# Mutating a nanobody against a colicin E5-related ribonuclease

The target, a bacterial colicin E5-related ribonuclease or one domain of it: MGGVTKRVTTQFEKKIEKQMGKRGWDKDSVNSTIESPHKTVSTRDTRWNSDGTRRDEPATAYIREDGHYVVRNDNDGTIVQISNLNKADWRSPFE

The starting binder, a 113-residue nanobody: QVQLQESGGGLVQAGGSLRLSCAASGNVDSDDDMGWYRQAPGKEREFVAAIKGDDVTLYADSVKGRFTISRDNAKNTVYLQMNSLKPEDTAVYYCASELGPYWGQGTQVTVSS

Co-folded model of the target and the binder:
Amino acid sequence: MGGVTKRVTTQFEKKIEKQMGKRGWDKDSVNSTIESPHKTVSTRDTRWNSDGTRRDEPATAYIREDGHYVVRNDNDGTIVQISNLNKADWRSPFE
Amino acid sequence: QVQLQESGGGLVQAGGSLRLSCAASGNVDSDDDMGWYRQAPGKEREFVAAIKGDDVTLYADSVKGRFTISRDNAKNTVYLQMNSLKPEDTAVYYCASELGPYWGQGTQVTVSS
Repeated sequence: MGGVTKRVTTQFEKKIEKQMGKRGWDKDSVNSTIESPHKTVSTRDTRWNSDGTRRDEPATAYIREDGHYVVRNDNDGTIVQISNLNKADWRSPFE
Repeated sequence: QVQLQESGGGLVQAGGSLRLSCAASGNVDSDDDMGWYRQAPGKEREFVAAIKGDDVTLYADSVKGRFTISRDNAKNTVYLQMNSLKPEDTAVYYCASELGPYWGQGTQVTVSS
């Protein structure tokens, strides 16, 4: 765990708040994954805007040893994706 | 590997209805942000509808009031109910996921006058 991490206040998009329990996460496990990831990968926040266009903003995937992950928008700290710990056929996209 | 599979397209007369289905699998979960796009021959792919993970729905102006997006998370499936169809709705319809480049193969909708 080296390097300098910029401070960004973690926020949760509304859908993530609804998904957390169903997908096996809570705020503590999300925060722990961000604080101490196995690895990180640069990615994009591609959420739909209200006009039907897609965002294209820098984001980071924070990846556990088991390959499960959270994605946080780098600019504003919004959690925009969480993997589904409870999905039997799930496969890590970050091999 | 296919992670989105569209179905339900076909030939229908103007004023008719169709329901499209998008079955999600693999990394794609139907309670993610999901959407529908369409592409007519010689035209750009255009946004039709989206349903966000918090169930907020978004529609292109051209389909508001006629189309309804919904999901059944038990079946991992997203639907597009298309009512009052018009010839200008003729296109290949594609399901899309927020998670990345997981487009399906598309399903053809043809509306005859």

The site includes the target's helical residues K15, Q19 and R23, strand residues such as V71, V80 and Q81, and loops bearing T46, W48, R54, W90 and P93. Initially, acidic residues in the binder's CDR1 face the positively charged helical patch, its framework and CDR2 surround W48, and its CDR3 lies by T46 and Q81.

Structures and binding outcomes here all come from a prediction model's assessment of the interface, not from measurement. Numbering is sequential along each chain, not by an antibody scheme. Mutations are always in the binder, and each candidate is built on and compared with the incumbent, the best design so far.

1. How does S30D/L58I/E98V compare with the starting design? It ranks worse. D30 in CDR1 gains a salt bridge to the target's K22, and framework-adjacent I58 in CDR2 rests against target S50 as the leucine did. In CDR3, V98 leans on target R47 but lacks the glutamate's salt bridge to K15, a possible cost that this triple mutation cannot isolate.

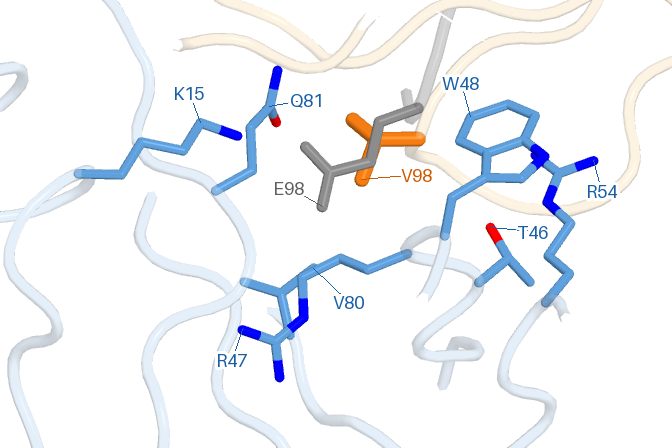
E98V near target K15, T46 and R47, with the old side chain gray, the new one orange and target residues blue. Each close-up shows one of several predicted models, with close polar atoms joined by dashes; the description keeps to bonds found in a majority of the models.

2. What follows from G53A/S97N/E98R? Predicted binding is far worse, and the model cannot place the binder reliably. Previously, S97 made a backbone hydrogen bond with the target's R54, and E98 paired with K15. An arginine might be repelled by these positive neighbors, but there are no dependable new contacts to check.

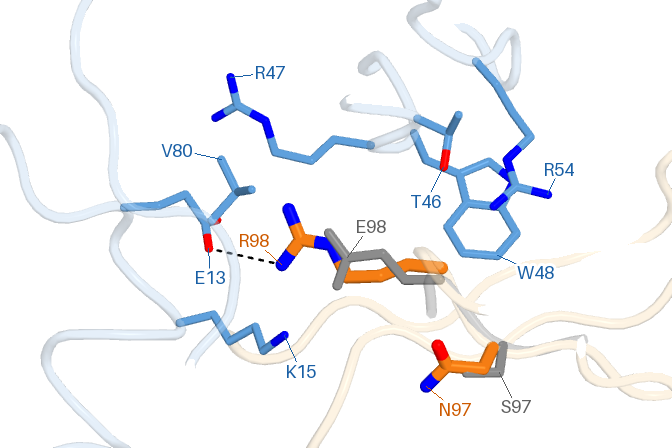
E98R and S97N near target K15, T46 and R54.

3. How does S30D/E98G fare? This candidate is predicted to bind worse. D30 again pairs with the target's K22, while G98 loses both the K15 salt bridge and the backbone hydrogen bond to T46. In this setting, the CDR1 gain apparently does not cover the CDR3 loss.

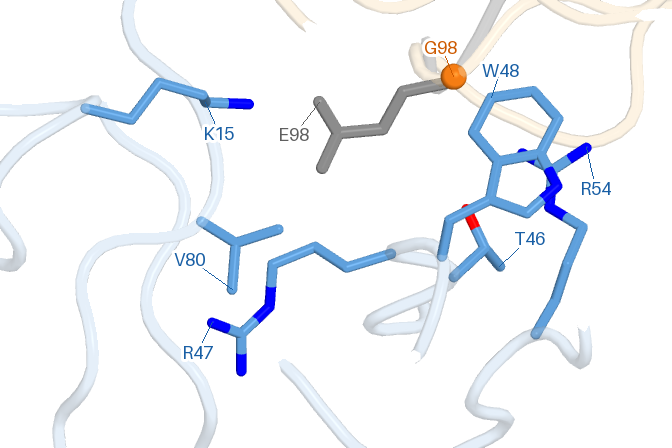
E98G near target K15, T46, W48 and R54.

4. What does D33E/P101G do? It ranks better and becomes the incumbent. One carbon longer than aspartate, E33 in CDR1 trades a salt bridge with the target's K15 for a hydrogen bond to the backbone of W48, still lying against that residue. G101 has no lasting contact, nor did the proline, but nearby E98 now reaches target Q81. Extra reach, a more flexible CDR3 or both could be responsible.

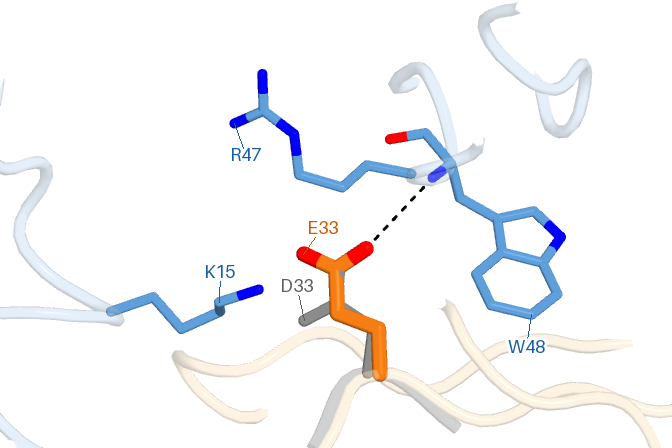
D33E near target K15, R47 and W48.

5. Where does D32S/D55N rank? Worse than the incumbent. D32 in CDR1 had a salt bridge with the target's R23 and a hydrogen bond to Q81, and the small, neutral serine keeps neither. Position 55 in CDR2 makes no sustained contact before or after, so position 32 is the likelier cause.

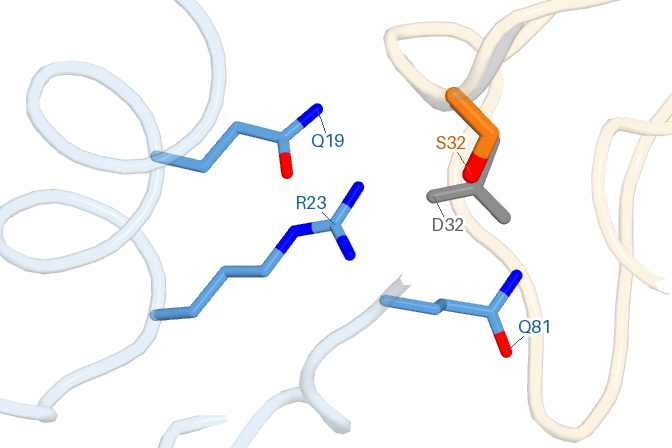
D32S near target Q19, R23 and Q81.

6. What is the effect of N27M/Y102L? The binder is predicted to bind worse. N27 in CDR1 hydrogen-bonded to the target's Y69 and R91 and nestled against W90 and P93, whereas nonpolar methionine retains only P93. L102 in CDR3 also loses the tyrosine's glancing contact with P93. The missing polar contacts are a plausible explanation.

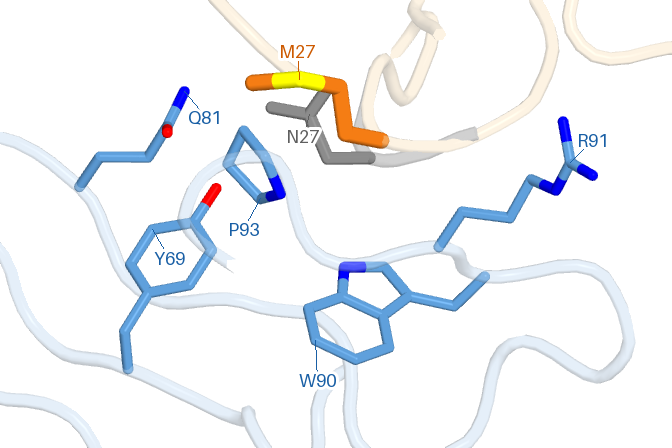
N27M near target Y69, W90, R91 and P93.

7. How does E33D/L99H perform? It ranks worse. Returning to D33 restores the salt bridge with the target's K15 but forfeits the bond to W48's backbone. In CDR3, H99 hydrogen-bonds to target Q81 where leucine packed, and the binder's D32 and E98 lose their own bonds to Q81. Either mutation could account for the decline.

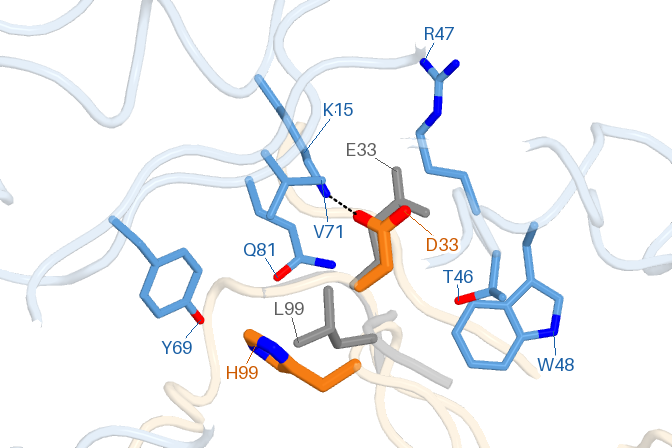
E33D and L99H near target K15, W48 and Q81.

8. What comes of E33Y/G53L? A far worse ranking. Y33 presses against the target's K15 and W48, and L53 in CDR2 reaches K14 and K18, which glycine did not. Yet both position 33 and the binder's K52 lose their hydrogen bonds to W48's backbone. The added bulk may disturb the fit around this tryptophan.

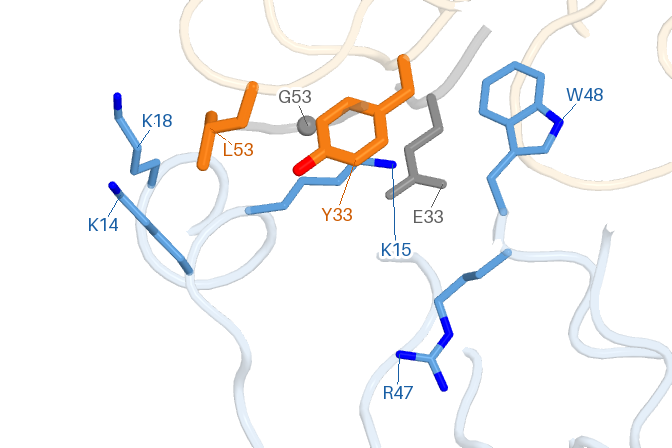
E33Y and G53L near target K14, K15, K18 and W48.

9. How does N27D/V28N/G53A measure up? Binding is predicted to be worse. D27 hydrogen-bonds to the target's Y69 and W90, though the backbone link to R91 disappears. N28 gains a backbone hydrogen bond with target K87, A53 sits more firmly against K15, and the binder's E98 stops packing against Q81. These mixed changes offer no clear explanation.

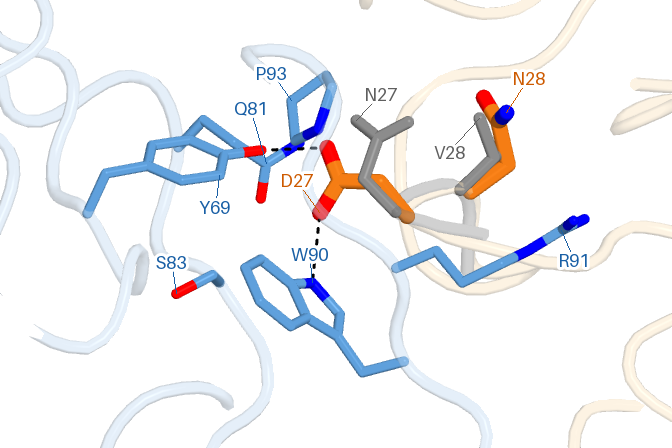
N27D and V28N near target Y69, W90, R91 and P93.

10. What happens with G53L/S97Q/L99G? The candidate ranks far worse, with no trustworthy arrangement of the complex. It enlarges two small residues and removes the leucine side chain that lay against the target's Q81. Crowding or lost packing is conceivable, but neither can be confirmed.

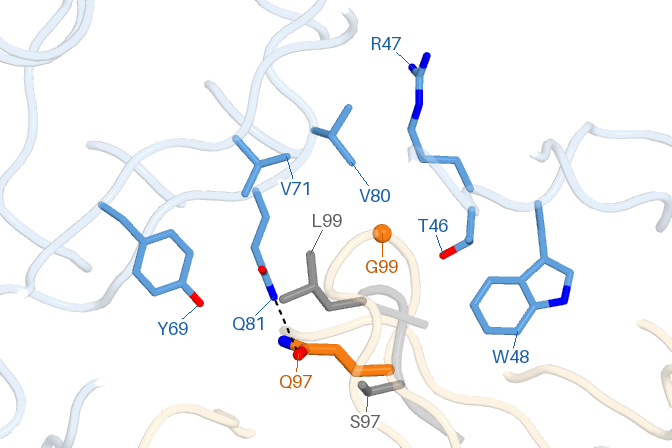
L99G and S97Q near target T46, V71, V80 and Q81.

11. Where does N27R/D29Y/D55G land? It is predicted to bind worse. R27 loses asparagine's hydrogen bonds and brings a positive charge close to the target's R91. Y29 lies against target K87 and W90, giving up aspartate's salt bridge to R23 and hydrogen bond to N84. Position 55 stays out of steady contact. Less favorable electrostatics in CDR1 may be the reason.

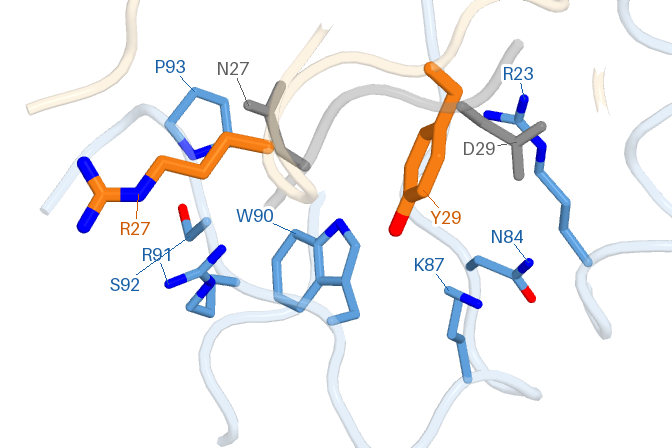
N27R and D29Y near target R23, N84, W90 and R91.

12. How does S30D/E98G fare on the present incumbent? It ranks better and is carried forward. D30, where serine had no regular partner, pairs with the target's K22 and forms a backbone hydrogen bond with R23. G98 gives up K15 and Q81 but bonds backbone to backbone with T46 and R47, and the binder's S97 also gains T46. The same pair ranked worse in candidate 3, so the result depends on the D33E/P101G background, which perhaps lets CDR3 settle closer to the target.

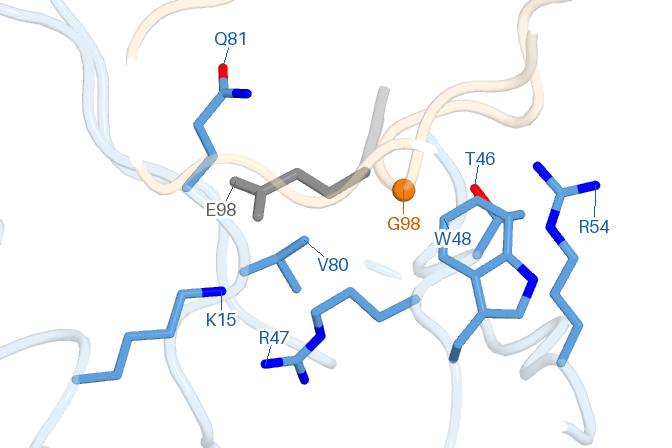
E98G near target K15, T46, R47 and Q81.

13. What does L58I/L99I yield? The ranking is about the same, so the incumbent stays. I58 keeps the contact with the target's S50. I99 preserves the backbone hydrogen bond to T46 and the packing against Q81, while exchanging V71 for V80. Both positions seem to accept either of these similarly sized hydrophobic side chains.

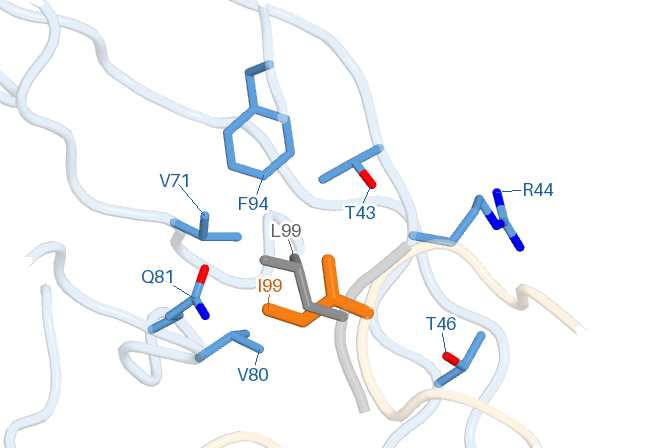
L99I near target T46, V71, V80 and Q81.

14. How does D32I/L58I compare? Predicted binding hardly changes, and the incumbent remains. I32 drops the salt bridge to the target's R23 and the hydrogen bond to Q19 but still lies against Q81, while I58 stays on S50. Charge thus appears dispensable at position 32 here. Isoleucine may supply packing that serine could not in candidate 5, although the backgrounds differ.

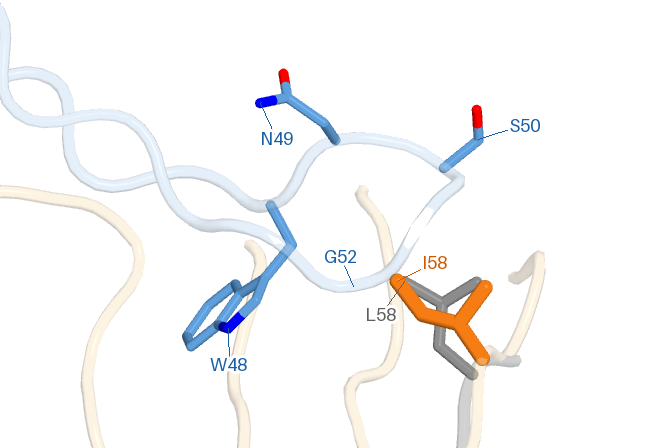
L58I near target W48, N49, S50 and G52.

15. What results from D29F/D32I/L58I? This candidate is predicted to bind better and takes over as incumbent. I32 and I58 behave as in candidate 14, so D29F makes the difference in this combination. F29 loses aspartate's contacts with the target's N84 and W90 and finds no stable partner, so its own contacts do not explain the gain. The effect may be indirect, since the binder's V28 now meets P93 and D31 hydrogen-bonds to Q19.

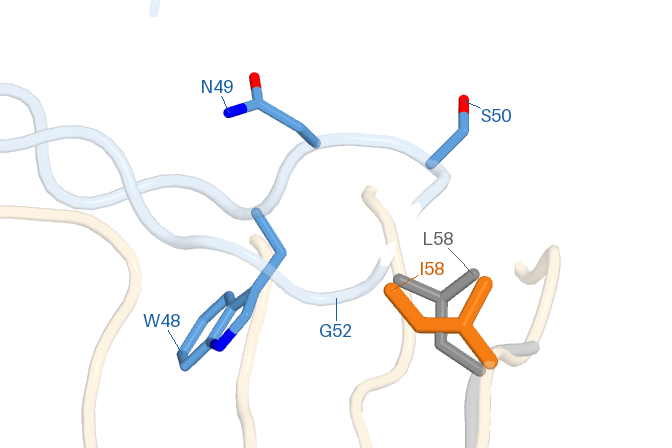
L58I beside target W48, S50 and G52.

16. What does S97Y/L99P bring? It ranks far worse. Y97 keeps the backbone hydrogen bond with the target's R54 but loses the one with T46. P99 also loses its bond to T46, along with leucine's packing against V71, V80 and Q81. Proline has no backbone NH to donate and restricts the chain, so it may, together with the bulky tyrosine, unseat CDR3.

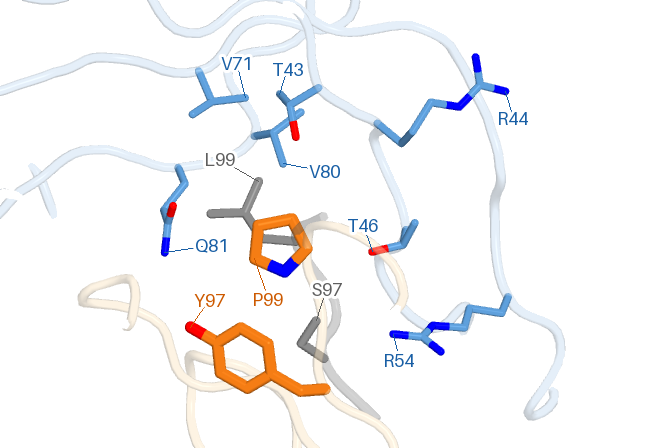
L99P and S97Y near target T46, R54, V80 and Q81.

The best design overall is candidate 15, which carries D29F/S30D/D32I/D33E/L58I/E98G/P101G. It ranks far better than the start and has a confidently predicted interface.

Its sequence: QVQLQESGGGLVQAGGSLRLSCAASGNVFDDIEMGWYRQAPGKEREFVAAIKGDDVTIYADSVKGRFTISRDNAKNTVYLQMNSLKPEDTAVYYCASGLGGYWGQGTQVTVSS

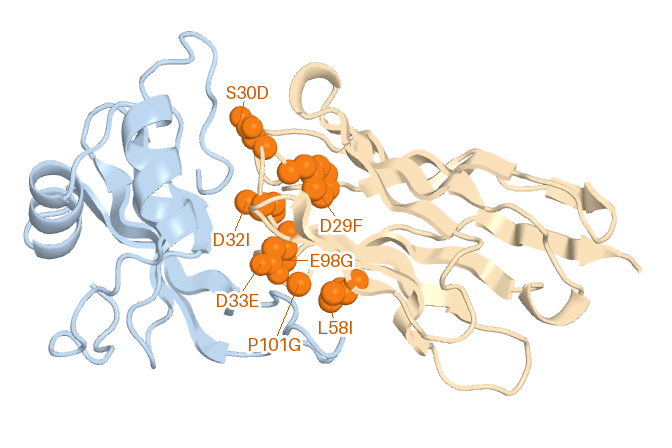
The whole final complex, with the target pale blue, the binder pale orange and side chains that differ from the start as orange spheres.

Against this target, the predictions favor a binder that encloses W48 and lays its CDR3 backbone along R44, T46 and R47. The binder's Y37, F47, A50 and A96 surround the tryptophan, while E33 and K52 hydrogen-bond to its backbone. In CDR3, the favored pattern is a small serine at 97, glycine at 98 when accompanied by E33 and G101, and leucine or isoleucine at 99 against the target's V80 and Q81.

In CDR1, the predictions favor polar N27 beside the target's W90 and R91, and acidic D30 facing R23, with D31 bonding to Q19. Position 32 accepts aspartate or isoleucine against Q81, and F29 helps alongside I32 and I58 for reasons that remain uncertain. Position 58 takes leucine or isoleucine against the target's S50.

The predictions discourage larger side chains at 53 and 97, tyrosine at 33, arginine at 27 or 98, and glycine or proline at 99. Each was tried only alongside other mutations, so these warnings are inferences about the individual positions.